Scientist: What surface does this minibinder cover on its target, the molybdopterin synthase catalytic subunit from Agaricomycetes?

The target sequence is: MATGPNTDGMSAFSVDGRLETDNGVSVLTHTSLDTTHIIASVGDAGAGATAVFIGTTRDSFKGKVVTRLDYQAYTKLALKTMDDILAATRRSIPVLHTAVYHRLGTVPVGEPSIVIAVSSPHRKEAFDACEMVLEDVKARAQIWKREFYEDEPDDAAEWKENH

The starting binder, 70 residues long, is: MTLEELKKAIEDYNQKELRDLMVALSLRAADIMLKGSPNGYEKILHLEEMWLVARAQLRIVKARDEAANQ

Modelled complex:
């Protein structure tokens, strides 16, 4: 007789999700990130600048060859945290539009795991806000990563905070 | 701990204490998720409810602190 769901990892909670508010757009998705679309989505006739951060999977870490990264999130909490971050950023720095997209699941070397785009009338605010969103997402959002290396078995990889 | 007990326990928390609680709840949920557990799903859902209660209180405290600075 089955007793109840037995959670054997984060997969039941690490799902696609989107939260769009007056603060901006927050997305967690298992599909590859369409950087061109994301940049276009923050467009505005009043924007003299758009700042973009693209985080990609590198082929090395601490002397080891990285084969891929896996990302999982507690999506429901992470989207709320990401939206709170966008709200706080907007209170501190006058911007027009913001978007933060993070990929879940397996992200191969060279593919983006995160794209942040911020538009504003002038470049200083766009860069400052983009950096603030990035730093706060890495510090606070409920997104975890696991790195895999060429010379190690997959079961040696451990989940860690996304810093 | 019930949600009612939590609401009472945190009613006097400041913003930092509420943020620290939310971090702790998230880490506890992640630990259960990563290790797997009988009834893990139910435990995680309860931690989610606690996290949402803490977030709601944090928004109240932020509004009070902003008003006090006016």
């Amino acid at each position: 007789m089955a007793t109840g769901p037995n959670t054997d990892g984060m997969s039941a909670f690490s799902v696609d999700g989107r939260l769009e508010t007056d603060n901006g757009v927050s997305v967690l998705t298992h599909t590859s990130l369409d950087t061109t679309h994301i940049i276009a989505s923050v467009g505005d006739a009043g924007a003299g600048a758009t700042a973009v951060f693209i985080g990609t999977t590198r082929d090395s870490f601490k002397g080891k060859v990285v084969t891929r990264l896996d990302y999982q999130a507690y999506t429901k909490l992470a989207l709320k945290t990401m939206d709170d971050i966008l709200a706080a950023t907007r209170r501190s720095i006058p911007v027009l539009h913001t978007a933060v997209y993070h990929r879940l699941g397996t992200v191969p070397v060279g593919e983006p795991s995160i794209v942040i785009a911020v538009s504003s009338p002038h470049r200083k605010e766009a860069f400052d806000a983009c950096e603030m969103v990035l730093e706060d997402v890495k510090a606070r959002a409920q997104i975890w990563k696991r790195e895999f290396y060429e010379d190690e078995p997959d079961d040696a990889a451990e989940w860690k905070e996304n810093h | 701990m019930t949600l009612e007990e939590l609401k009472k326990a945190i009613e006097d928390y400041n913003q930092k204490e509420l943020r620290d609680l939310m971090v702790a709840l998230s880490l506890r949920a992640a630990d259960i998720m990563l290790k797997g557990s009988p009834n893990g799903y139910e435990k995680i859902l309860h931690l989610e409810e606690m996290w949402l209660v803490a977030r709601a209180q944090l928004r109240i405290v932020k509004a009070r602190d902003e008003a006090a600075n006016q």

Colleague: The binder's second and third helices cover a hydrophobic patch formed by target M10, F13, Y74, L77, W144 and W159. Beside it lie the target's polar Q142 and a charged helical stretch bearing K76, K80, D84 and R91. All the structures and binding outcomes here are computed rather than measured.

Scientist: The first round is D31R, in helix 2. What does the aspartate touch?

Colleague: Nothing on the target consistently. Predicted affinity increases greatly, and this variant becomes the parent, the best design so far, on which the next mutation is made. The arginine has no steady partner either, but the binder shifts and its E66 gains a salt bridge to target R91. The benefit may therefore be indirect.

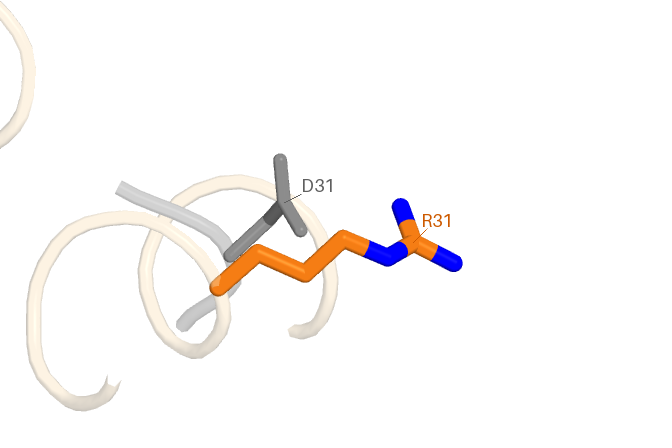
D31R is shown with the old side chain gray and the new one orange; target residues, blue in the close-ups, are too distant to appear here. Throughout, dashed lines are the polar contacts of just the one model drawn; the text counts only contacts that most of the models share.

Scientist: What about W51V, in helix 3?

Colleague: The tryptophan rests against target L77 and K80. With valine, predicted affinity decreases sharply, and the binder has no reliable placement. Valine is probably too small to span that surface.

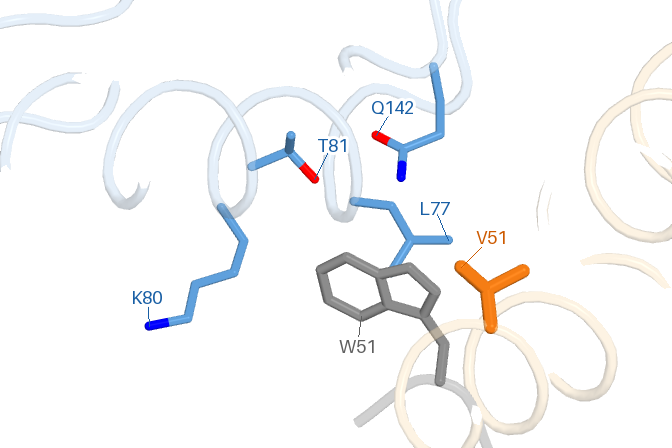
W51V is shown with target L77, K80, T81 and Q142.

Scientist: And I44Y, on the same helix?

Colleague: The isoleucine sits against target F13 and Y74. There is a large decrease in predicted affinity. No trustworthy complex emerges, perhaps because tyrosine is too bulky to fit beside those rings.

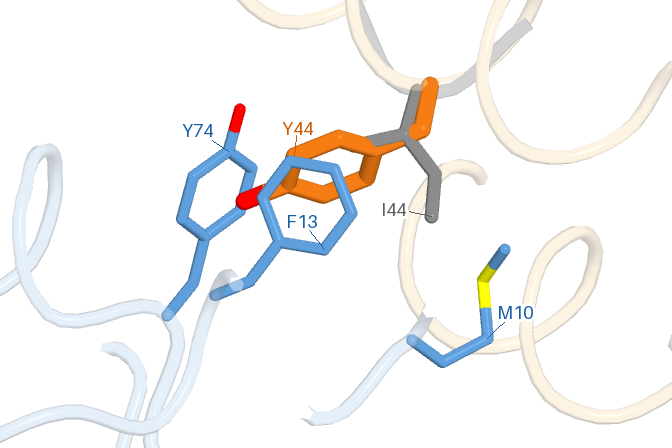
I44Y is overlaid on the parent's pose, with target M10, F13 and Y74.

Scientist: How does A30M fare?

Colleague: This helix 2 alanine touches target W144. Predicted affinity increases, and the mutation is kept. Methionine meets the same tryptophan, and its longer nonpolar side chain plausibly covers more of the ring.

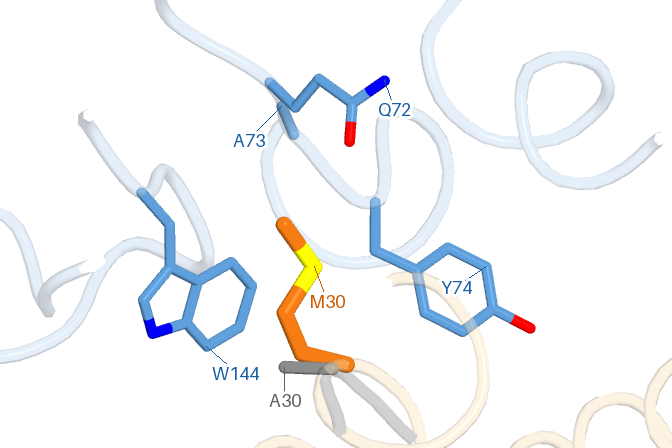
A30M is shown with target Q72, A73, Y74 and W144.

Scientist: One turn along, what does M33F do?

Colleague: The methionine nestles among target M10, F13 and Y74. Predicted affinity decreases steeply. Phenylalanine keeps M10 but trades F13 and Y74 for target Q72 and A73, suggesting that a rigid ring cannot settle where the flexible chain does.

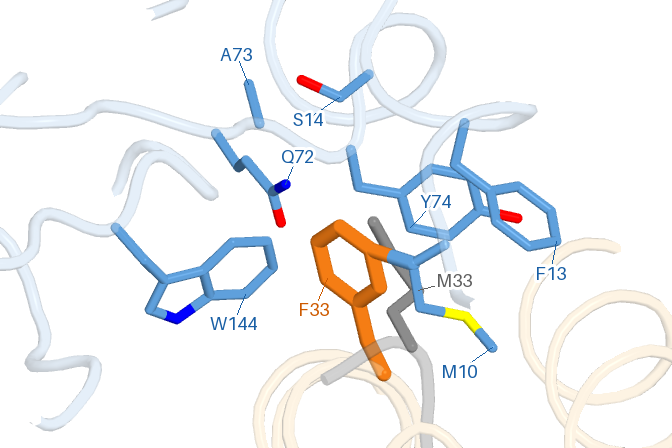
M33F is shown among target residues including M10, F13, Q72, A73 and Y74.

Scientist: What happens with S26Q?

Colleague: The serine, in helix 2, lies against target Q142. This mutation greatly decreases predicted affinity. Glutamine still touches Q142 and even hydrogen-bonds to it, so the contacts don't explain the loss. Limited room is one possibility.

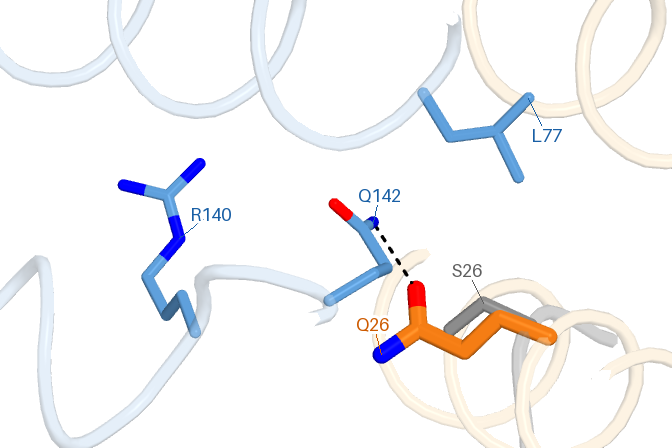
S26Q is shown with target L77, R140 and Q142.

Scientist: Back at binder position 51, what about W51F?

Colleague: The parent's tryptophan covers target L77 and K80. Predicted affinity decreases. Phenylalanine holds L77 but loses K80, so, taken with valine, it suggests that this site needs the reach of tryptophan's double ring.

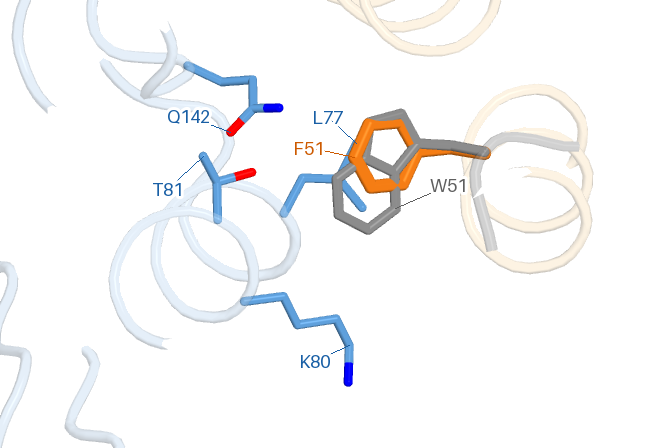
W51F is shown with target L77, K80, T81 and Q142.

Scientist: And S26L?

Colleague: It replaces the serine next to target Q142, and predicted affinity decreases markedly. The binder's position becomes uncertain. Polar glutamine and nonpolar leucine both fare badly, which points to size more than polarity.

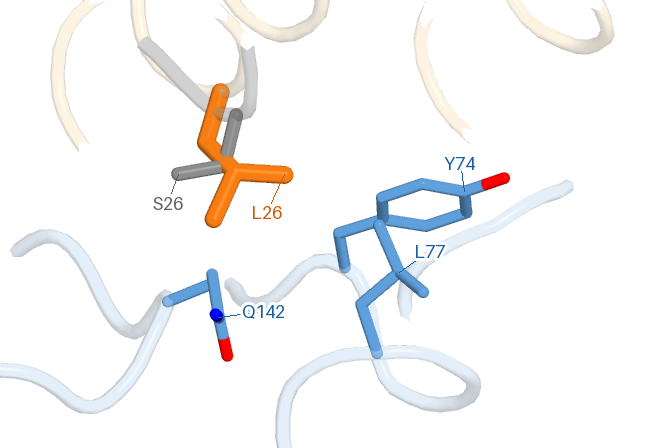
S26L is shown with target Y74, L77 and Q142.

Scientist: What does E48I change in helix 3?

Colleague: The glutamate lies against target Y74 and K76, hydrogen-bonding to the first and forming a salt bridge with the second. A large decrease in predicted affinity follows, with no dependable bound arrangement. Isoleucine can make neither polar interaction, which is the likely cost.

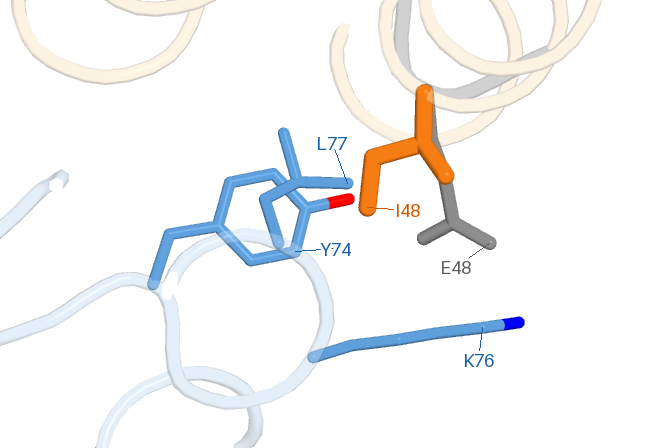
E48I is overlaid on the parent's pose, with target Y74, K76 and L77.

Scientist: How about E48Y?

Colleague: It replaces the same glutamate linking target Y74 and K76. Again predicted affinity decreases sharply, and the docking is unreliable. Tyrosine can hydrogen-bond, but presumably cannot stand in for the carboxylate's charge and geometry.

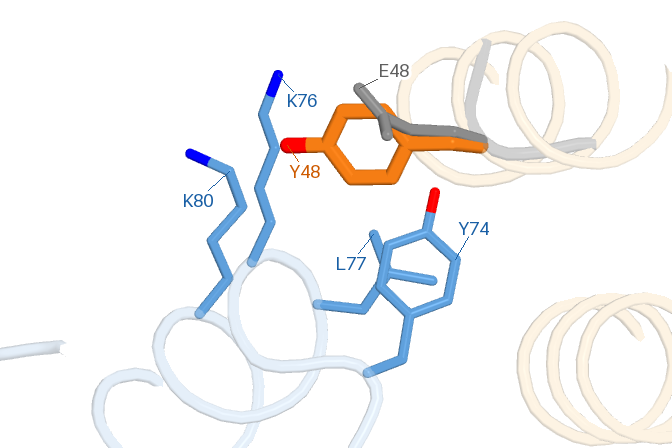
E48Y is overlaid on the parent's pose, with target Y74, K76, L77 and K80.

Scientist: The next round is M30E. What happens?

Colleague: The methionine leans on target W144. Glutamate decreases predicted affinity greatly and leaves no convincing pose. Burying a negative charge against an aromatic ring probably strips away its water with little in return.

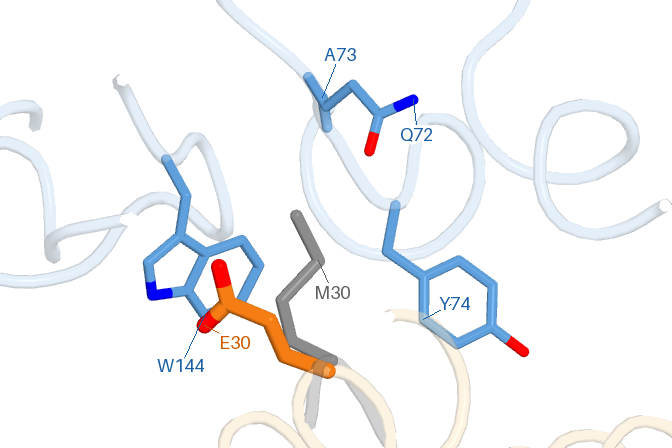
M30E is overlaid on the parent's pose, with target Q72, A73, Y74 and W144.

Scientist: And K62E, toward the end of helix 3?

Colleague: The lysine has no steady partner in the parent, though in the starting design it lies near target R91, another positive charge. Predicted affinity increases, and K62E is carried forward. Glutamate forms a salt bridge with R91, the likely source of the gain. Elsewhere, binder R19 comes to rest on target R140.

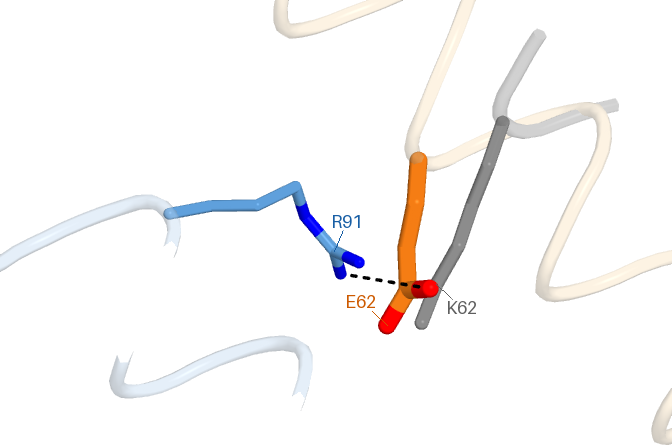
K62E is shown with target R91.

Scientist: What about R59M, a turn earlier?

Colleague: The arginine forms a salt bridge with target D84. With methionine, predicted affinity decreases. The new residue finds no lasting contact, while binder R19 and R55 lose their packing against target R140 and K80, respectively. The bridge may help seat the binder as a whole.

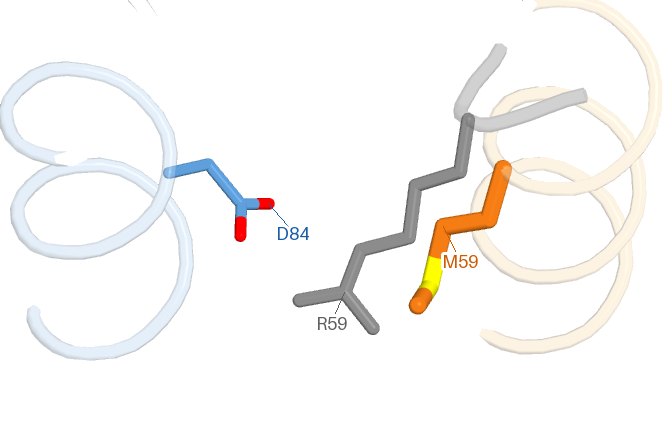
R59M is shown with target D84.

Scientist: How does S26L behave in the current parent?

Colleague: Here the serine both touches and hydrogen-bonds to target Q142. Predicted affinity once more decreases steeply, with no well-defined complex. Leucine cannot make that bond and probably still crowds the site.

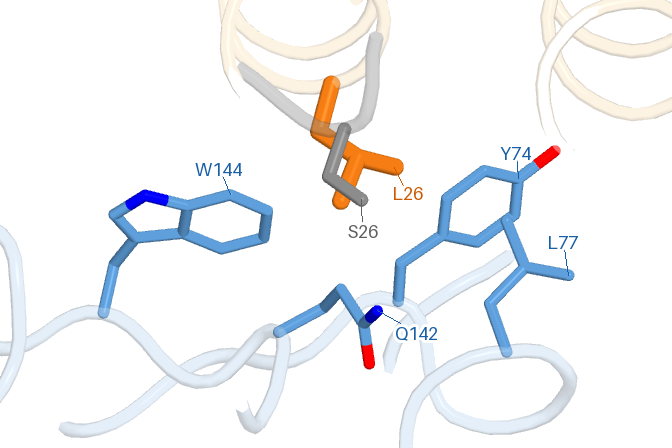
S26L is shown with target Y74, L77, Q142 and W144.

Scientist: And S26P?

Colleague: It replaces that same serine bonded to target Q142. Predicted affinity is essentially unchanged, so the parent keeps serine. Proline fits against target L77, Q142 and W144, although binder E62 loses its bridge to target R91. Compactness seems to matter more here than the hydrogen bond, and the added packing may offset the losses.

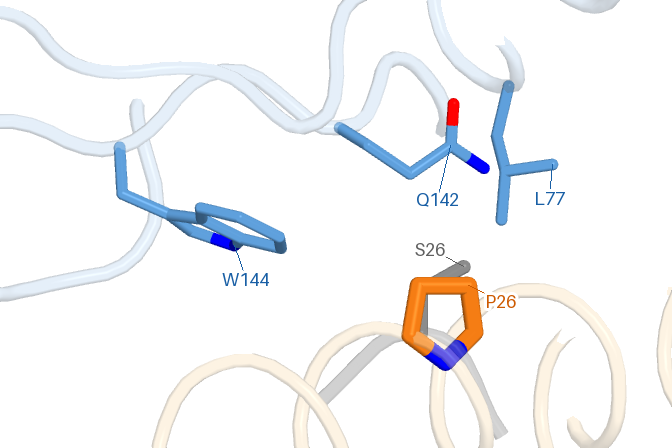
S26P is shown with target L77, Q142 and W144.

Scientist: What does M30Y do?

Colleague: The methionine's partner is still target W144. Tyrosine brings an increase in predicted affinity and joins the parent. It contacts target M10, W144 and W159 and hydrogen-bonds to target Q72, while binder A29 loses touch with target Y74. The ring likely fills out this hydrophobic patch, with its hydroxyl suited to the polar edge.

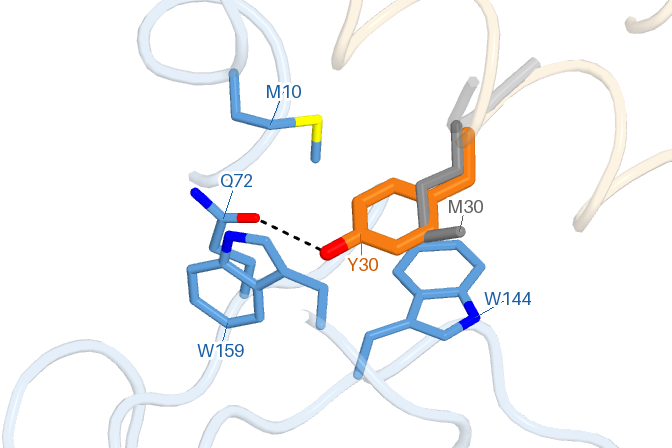
M30Y is shown with target M10, Q72, W144 and W159.

Scientist: What about Y41E, early in helix 3?

Colleague: The tyrosine touches target F13 in the starting design but has no stable contact in this parent. Predicted affinity stays about level, and the mutation is not kept. Glutamate finds no partner either, so the position appears to contribute little here.

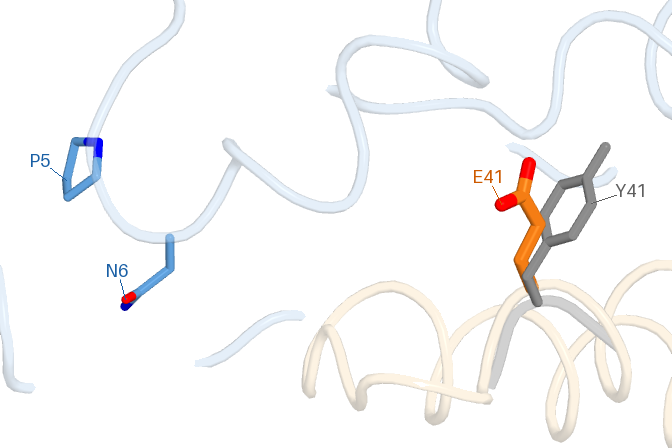
Y41E is shown with target P5 and N6.

Scientist: Which design comes out best overall?

Colleague: The one carrying A30Y/D31R/K62E. Its predicted affinity is far above the starting design's, and its interface is modelled with confidence.

Its sequence is: MTLEELKKAIEDYNQKELRDLMVALSLRAYRIMLKGSPNGYEKILHLEEMWLVARAQLRIVEARDEAANQ

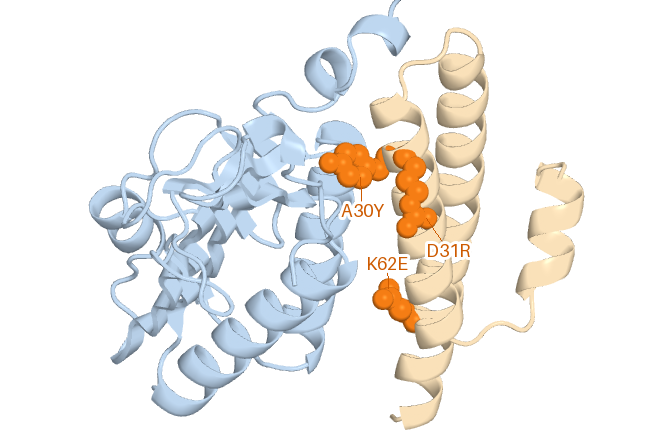
The whole final complex is shown with the target pale blue, the binder pale orange and the side chains of A30Y/D31R/K62E as orange spheres.

Scientist: So what does this target want from a binder?

Colleague: On helix 2, the predictions favor a compact serine or proline at position 26, tyrosine at 30 against the target's tryptophans, and flexible methionine at 33. They also strongly prefer arginine to aspartate at 31, though no direct contact explains it.

On helix 3, they favor isoleucine at 44 beside target F13, glutamate at 48 for target Y74 and K76, and tryptophan at 51 across target L77 and K80. Farther along, the best design complements the target's charges: binder R55 and R59 pair with D84, and binder E62 and E66 with R91.

The predictions argue against longer side chains at binder position 26, a negative charge at 30, aromatic rings at 33 or 44, a smaller residue at 51, and giving up the salt bridges at 48 or 59.